# Shaping a minibinder against ApaG

The starting design is a 63-residue minibinder that lies along an exposed strand edge of the bacterial protein ApaG.

Target sequence: MLEKSVTQGIEVEVESFFVPEQSDKNHSRYFFSYRVRISNTSRIPVQLVARSWVITDGHGRTESVEGAGVIGQQPKLRPGEVFEYESFCPLETPTGTMRGSYQMLCLESGDNFQAEIPSFFLVEPSSFH

Starting binder sequence: RRRVMEVAFHADDASAQERIRRLEGQGFRVVRTERESEDEVRYELERGDQVIILIVHYEIPPP

Here is the predicted structure of the unmutated complex.
Amino acid sequence: MLEKSVTQGIEVEVESFFVPEQSDKNHSRYFFSYRVRISNTSRIPVQLVARSWVITDGHGRTESVEGAGVIGQQPKLRPGEVFEYESFCPLETPTGTMRGSYQMLCLESGDNFQAEIPSFFLVEPSSFH
Amino acid sequence: RRRVMEVAFHADDASAQERIRRLEGQGFRVVRTERESEDEVRYELERGDQVIILIVHYEIPPP
Repeated sequence: MLEKSVTQGIEVEVESFFVPEQSDKNHSRYFFSYRVRISNTSRIPVQLVARSWVITDGHGRTESVEGAGVIGQQPKLRPGEVFEYESFCPLETPTGTMRGSYQMLCLESGDNFQAEIPSFFLVEPSSFH
Repeated sequence: RRRVMEVAFHADDASAQERIRRLEGQGFRVVRTERESEDEVRYELERGDQVIILIVHYEIPPP
């Protein structure tokens, strides 16, 4: 299921997938991939400069991840431009969640804002019983 | 006016080439290939005024 949030004209869409080829449930290893599409539907050029994630596993344990950019990139998005990336989230449980935000820099004003990342589930398909 | 989309992902060479072939089937053509490092290659593809930049990483990124 595709999740979407919009903050100040910055649209963030996220979709997750279970990756059986990289998983091994006999060793509690559940690999998920996720795809993020970030679209600038505003009139203001921005740059993604940092990310902040909260990852919660099926046991309720949380991990925070913060860092510069995404996948080694700090994309600039002029009005109408799109940046898409794919990354991974390994869990020790067949289910979990991710949520967070991107720190966006308004390139003309120097102001910052946080673009919301919609919360989404990480679910291994056979865990639906 | 050019419409630019950048796509960054982890892949091996075969998966990256498969994604490029899919885009070529949609009418895109590769106009530039640039290796940024041992672990990052960029492909620029064009179709009319549309530009897609594929940024391929060979190491698995952190979340």

The binder's first strand pairs, through the backbones of Val4, Glu6 and Ala8, with target Val82, Glu84 and Glu86. Binder Arg19 forms a salt bridge with target Glu86, while binder Arg42, Ile55 and His57 meet the target loop carrying Ile71 and Gln73. The binder's tail runs past target Phe88 to target Arg51 and Ile55.

All structures are computed rather than measured, as is every verdict on whether binding rises, falls or holds. Each trial mutates the incumbent, the best binder so far.

## 1. Glu6→Thr + Ile60→Met

Calculations indicate that Glu6→Thr + Ile60→Met favors complex formation. In the first strand, Thr6 keeps the backbone pairing and the contact with target Phe83, and its branched side chain generally suits strands. In the tail, Met60 touches target Phe31 as well as Phe88, which Ile60 already reaches. Either change may be responsible, and both carry forward.

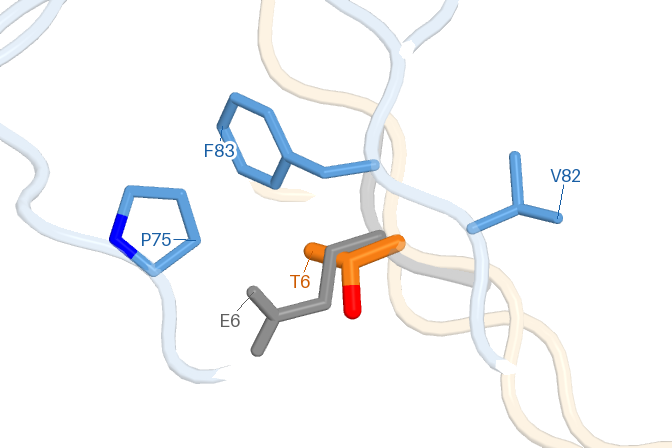
Glu6→Thr beside target Pro75, Val82 and Phe83, with the old side chain gray, the new one orange and target residues blue. Each close-up shows one of several predicted models, with close polar atoms joined by dashes; the discussion ignores those that don't recur across predictions.

## 2. Ala8→Tyr + Glu40→His + Met60→Tyr

For binding, Ala8→Tyr + Glu40→His + Met60→Tyr is predicted to be severely detrimental. No reliable bound structure emerges, so the new contacts are unknown. Ala8 sits against target Ile71 and Phe83, where a ring might crowd the paired strands. However, the changes at Glu40, near target Gln73, and at Met60 could also be to blame. The incumbent stays.

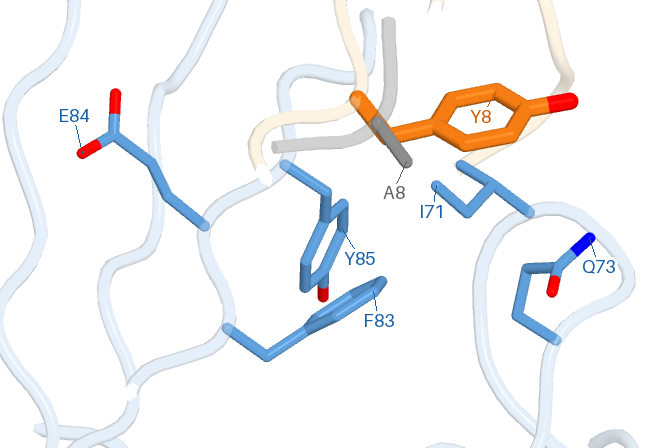
Ala8→Tyr with target Ile71, Gln73, Phe83, Glu84 and Tyr85.

## 3. Met5→Tyr + His57→Asn + Pro62→Glu

Benchmarked against the incumbent, Met5→Tyr + His57→Asn + Pro62→Glu ranks higher for predicted binding. Like methionine, Tyr5 lies across target Val82 and Glu84, but it adds hydrogen bonds to target Arg37 and Glu84. Asn57, in the fourth strand, loses histidine's bond to the target Ile71 backbone, while Glu62 bonds through its backbone to target Ser87. The new bonds plausibly outweigh the loss, and all three mutations are kept.

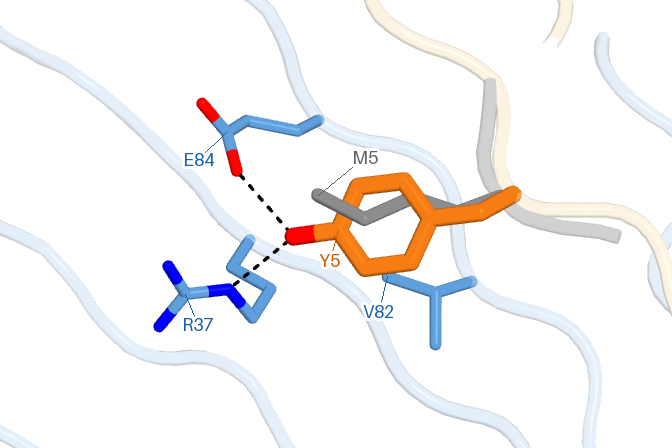
Met5→Tyr with target Arg37, Val82 and Glu84.

## 4. Arg19→Pro

Judged against the incumbent, the Arg19→Pro variant's modelled hold is neither firmer nor looser. The helix loses its salt bridge to target Glu86, and the first strand adjusts, with binder Ala8 trading target Phe83 for Tyr85 and binder Phe9 leaving Glu86. The bridge appears dispensable, but with no gain, Arg19 remains.

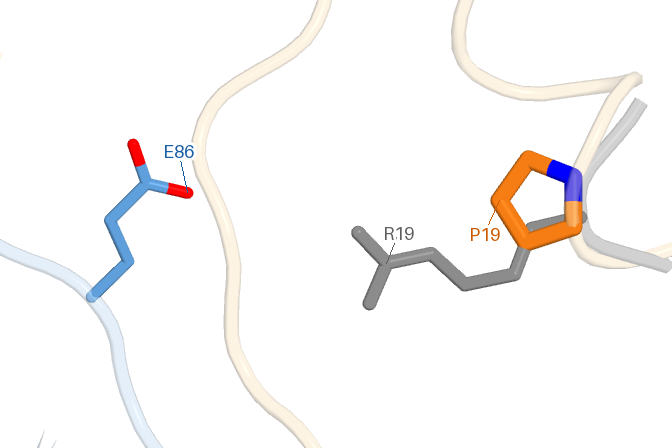
Arg19→Pro near target Glu86.

## 5. Tyr5→Ala + Phe9→His

With Tyr5→Ala + Phe9→His, the binder is expected to be far looser than the incumbent. Ala5 gives up tyrosine's hydrogen bonds and only grazes target Val82. His9 scarcely reaches target Glu86, which also loses its bridge to binder Arg19. Large side chains on this face of the strand probably help cover the target, though the two losses cannot be separated. Neither mutation is kept.

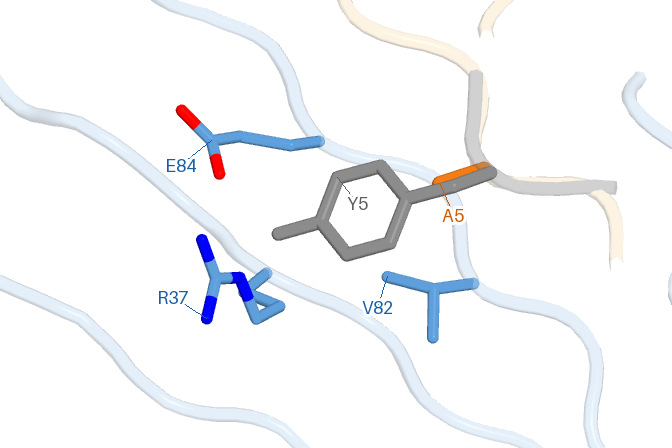
Tyr5→Ala with target Arg37, Val82 and Glu84.

## 6. Arg3→Lys

Calculations indicate that Arg3→Lys favors association. At the start of the first strand, arginine only brushes target Pro79, Gly80 and Glu81. Lysine settles against Gly80, and binder Arg1 comes to rest on target Arg78. Since the charge is unchanged, the slimmer side chain probably fits this corner better. Lys3 joins the incumbent.

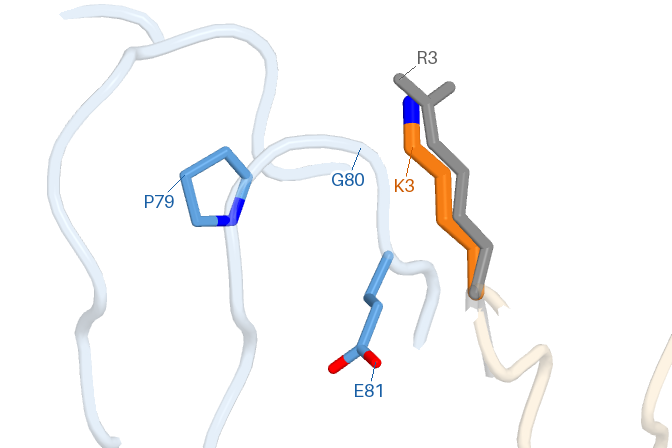
Arg3→Lys beside target Pro79, Gly80 and Glu81.

## 7. Arg2→Glu + Pro63→Ala

For binding, Arg2→Glu + Pro63→Ala is predicted to be detrimental. The backbone bonds at both ends of the binder survive, from position 2 to target Arg78 and from position 63 to target Arg51. Alanine, however, loses proline's nonpolar contact with target Ile55. That may explain the decline, although the charge reversal could contribute. The incumbent stands.

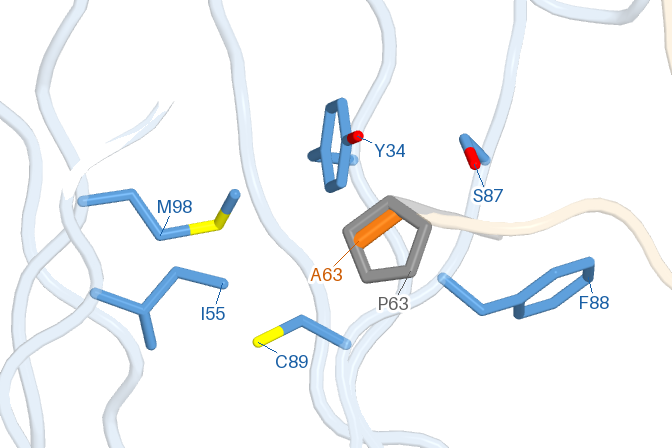
Pro63→Ala among target Tyr34, Ile55, Ser87, Phe88, Cys89 and Met98.

## 8. Arg1→Asp + Thr6→Asp

Against the incumbent, Arg1→Asp + Thr6→Asp ranks far lower for predicted binding. Although opposite in charge to target Arg78, Asp1 loses the contact that arginine makes with it. Asp6 still touches target Phe83 but no longer pairs with Val82, and binder residues 2 to 4 shed contacts too. Aspartate is a poor strand former, so the pairing may be fraying from this end. Both mutations are dropped.

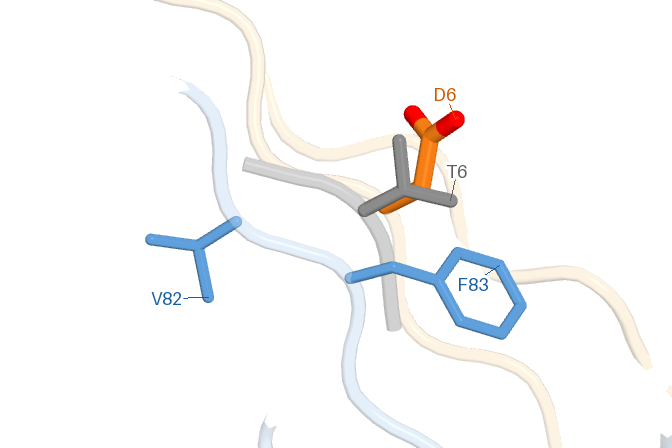
Thr6→Asp beside target Val82 and Phe83.

## 9. Ala8→His + Pro61→Thr

Relative to the incumbent, the modelled hold of Ala8→His + Pro61→Thr is far looser. The complex is too uncertain to show new contacts. As in trial 2, a ring replaces Ala8, again suggesting limited room beside target Ile71 and Phe83. Yet the tail also loses the proline that rests on target Ile71, Ser87 and Phe88, so the cause remains open. The incumbent is retained.

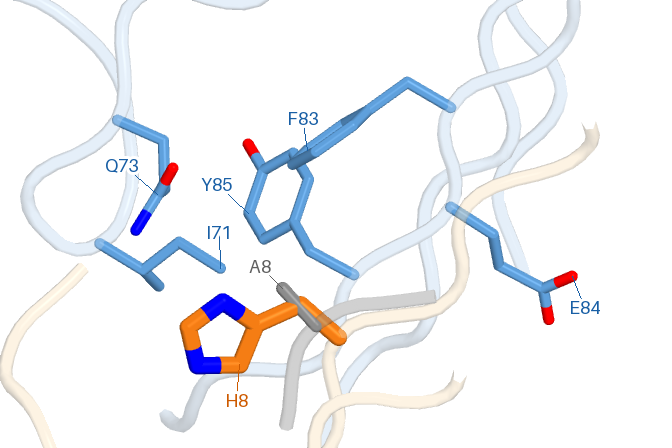
Ala8→His with target Ile71, Gln73, Phe83, Glu84 and Tyr85.

## 10. His10→Pro + Ala11→Gly

His10→Pro + Ala11→Gly yields a binder expected to be tighter than the incumbent. At the end of the first strand, Pro10 keeps histidine's contact with target Phe88 and adds Glu86. Gly11, like alanine, makes no lasting contact. Binder Asn57 now bonds to the backbone of target Ile71, while binder Pro61 withdraws from that residue. The compact ring and flexible neighbor may let this region seat better. Both carry forward.

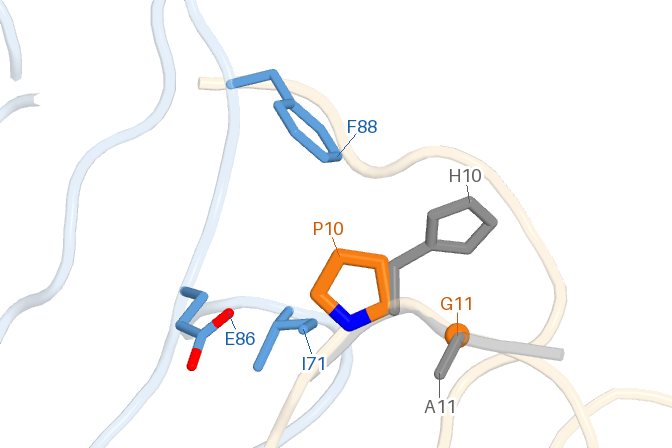
His10→Pro + Ala11→Gly near target Ile71, Glu86 and Phe88.

## 11. Glu18→Ala + Gln26→Arg

Calculations indicate that Glu18→Ala + Gln26→Arg is about neutral toward complex formation. Neither helix position engages the target before or after, which probably explains why the added net positive charge matters little. Neither mutation is adopted.

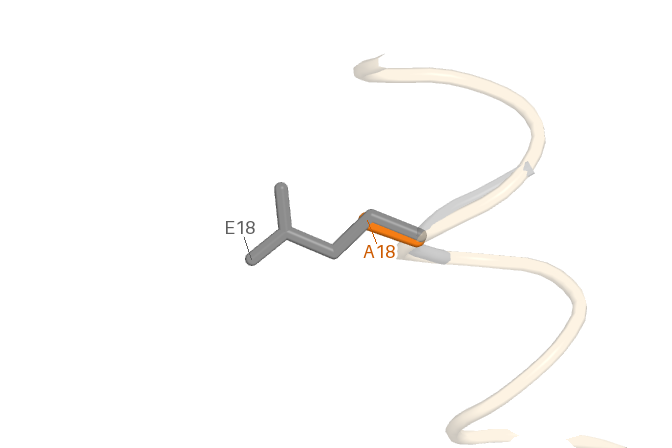
Glu18→Ala, with no target residue close enough to be drawn.

## 12. Pro10→Tyr + Pro63→Glu

For binding, Pro10→Tyr + Pro63→Glu is predicted to be detrimental. Tyr10 keeps target Phe88 but exchanges Glu86 for Ile71 and Ser87. The new terminal glutamate loses both the bond to target Arg51 and the contact with target Ile55. Binder Asn57 also leaves target Ile71, and binder Met60 leaves target Phe31. Tyrosine may be displacing its neighbors, or a charge may suit the terminal site poorly. Both prolines stay.

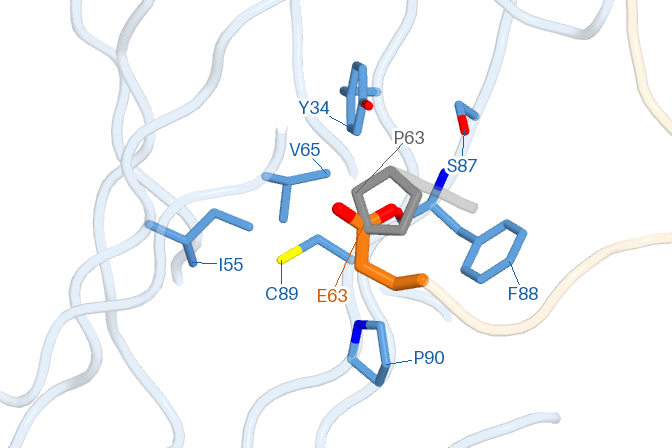
Pro63→Glu, with the old binder laid onto the new pose, among target Tyr34, Ile55, Val65, Ser87, Phe88, Cys89 and Pro90.

## 13. Glu18→Ala + Glu40→Thr

Benchmarked against the incumbent, Glu18→Ala + Glu40→Thr ranks about equally for predicted binding. Position 18 again makes no steady contact. In the third strand, the shorter Thr40 loses glutamate's hydrogen bond to target Gln73, and binder Arg42 loses its own. These bonds apparently contribute little, perhaps because water can replace them. The incumbent is unchanged.

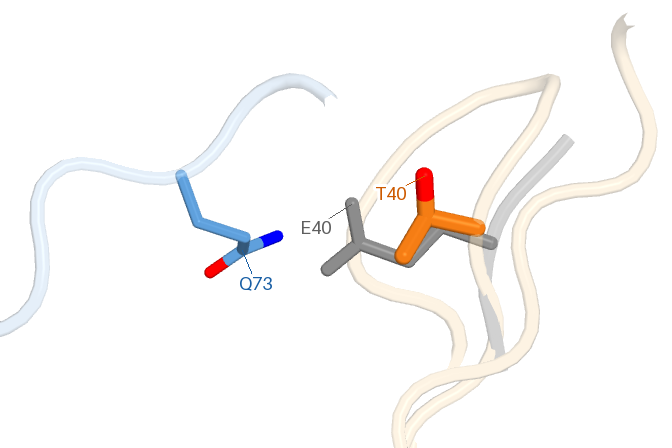
Glu40→Thr near target Gln73.

## 14. Val4→Arg + Met60→Leu

Judged against the incumbent, the modelled hold of Val4→Arg + Met60→Leu is about the same. Arg4 preserves valine's backbone bonds and adds a salt bridge to target Glu81, but approaches the like charge of target Arg78. Leu60 keeps target Phe88 and loses Phe31. Gains and losses may cancel, or each may be small. Neither mutation is kept.

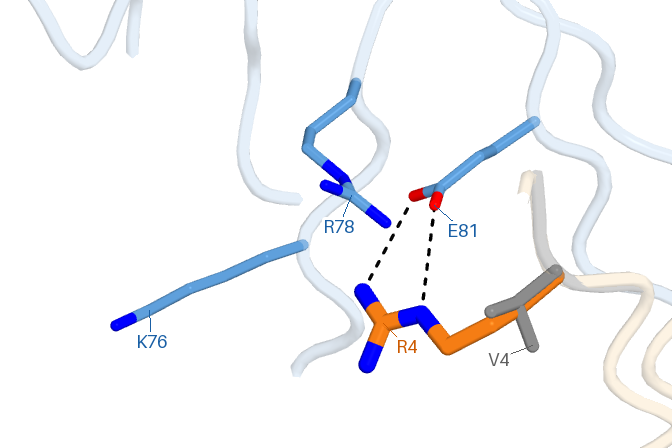
Val4→Arg with target Lys76, Arg78 and Glu81.

## 15. Glu40→Asp + Pro61→Asp + Pro63→Lys

With Glu40→Asp + Pro61→Asp + Pro63→Lys, the binder is expected to be much looser than the incumbent. Lys63 retains proline's contacts, touches target Val65 and forms a salt bridge with target Glu63. Asp61, however, abandons target Ser87 and Phe88. Binder Asp40 and Arg42 lose their bonds to target Gln73, and binder Asn57 its bond to target Ile71. Because trial 13 tolerates the Gln73 losses, replacing Pro61 is a likelier cause, though unproven. All three are discarded.

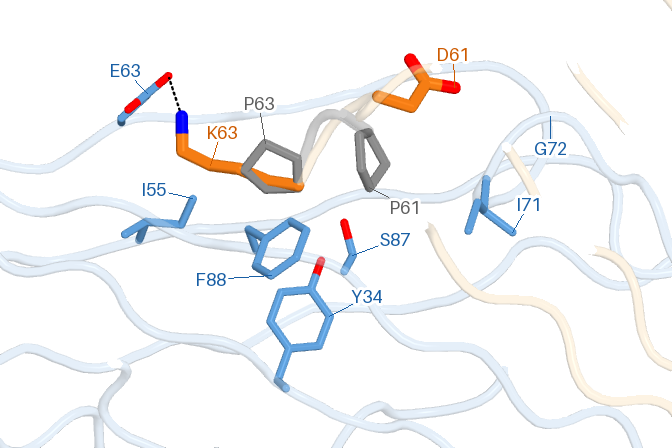
Pro63→Lys + Pro61→Asp among target Tyr34, Ile55, Glu63, Ile71, Gly72, Ser87 and Phe88.

## 16. Gln26→Arg

Calculations indicate that Gln26→Arg alone is roughly neutral toward association. As in trial 11, neither side chain engages the target from this helix position. Binder Tyr5 gains contact with target Glu84, without evident benefit. Gln26 remains.

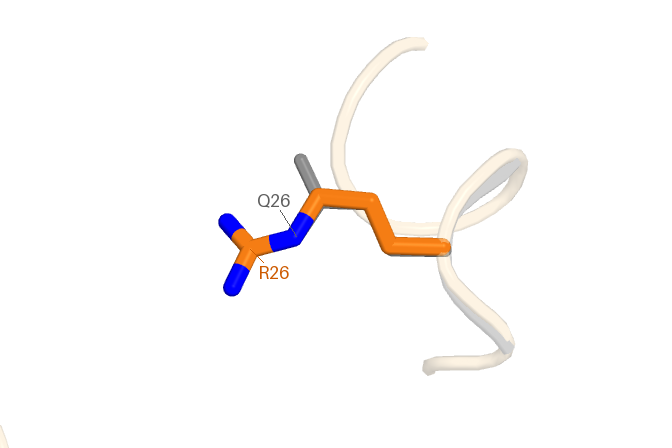
Gln26→Arg, with no target residue within drawing range.

## 17. Arg42→Pro + Glu62→Lys

For binding, Arg42→Pro + Glu62→Lys is predicted to be strongly detrimental. In the incumbent, Glu62 forms a salt bridge with target Arg51. Lysine keeps the backbone bond to target Ser87 but breaks the bridge and may be repelled. Pro42 loses the bond to target Gln73 and may distort the third strand, while binder Asn57 loses its bond to target Ile71. Either mutation could account for the fall, and neither is kept.

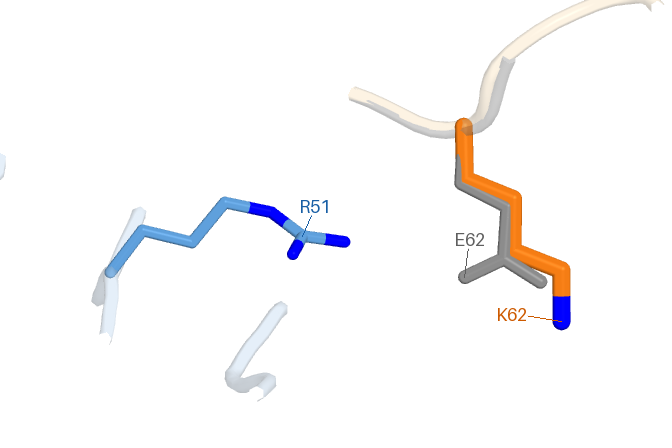
Glu62→Lys near target Arg51.

## The final design

The best design is the incumbent from trial 10, carrying Arg3→Lys + Met5→Tyr + Glu6→Thr + His10→Pro + Ala11→Gly + His57→Asn + Ile60→Met + Pro62→Glu. It is predicted to bind far better than the starting design, and its interface is modelled with confidence.

Final binder sequence: RRKVYTVAFPGDDASAQERIRRLEGQGFRVVRTERESEDEVRYELERGDQVIILIVNYEMPEP

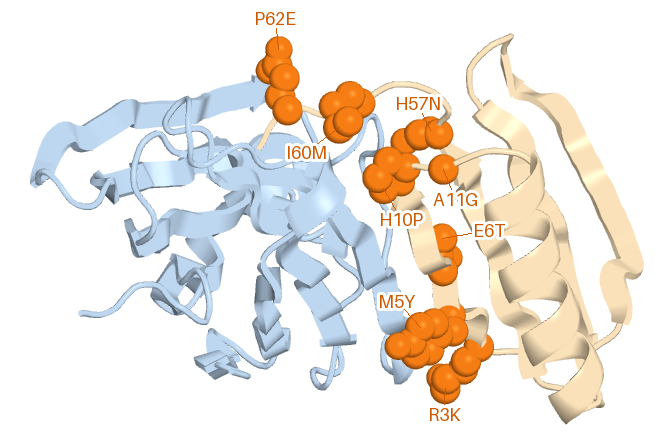
The final complex, with the target pale blue, the binder pale orange and side chains that differ from the start as orange spheres.

## What ApaG asks of a binder

The predictions favor a binder strand paired with target Val82 to Glu86. Along it, they favor lysine at binder position 3, tyrosine at 5 to cover target Val82 and bond to Glu84, strand-forming threonine at 6, small alanine at 8, phenylalanine at 9, and a proline-glycine pair at 10 and 11. Only Lys3 is credited in isolation; the other preferences are inferred from combined mutations.

In the binder's tail, the predictions favor methionine or leucine at 60 and proline at 61 against target Phe88, an acid at 62 facing target Arg51, and proline at 63 against target Ile55. Nearby, binder Asn57 bonds to the target Ile71 backbone. Helix positions 18, 19 and 26 and the bonds to target Gln73 appear to matter little.

The changes to avoid, each seen only alongside others, are rings at binder position 8, smaller side chains at 5 and 9, aspartate at 1 or 6, proline at 42, a positive charge at 62, and replacement of Pro61 or Pro63. In these models, a new salt bridge is no assurance of tighter binding, and preserving the strand pairing and the tail's fit appears to count for more.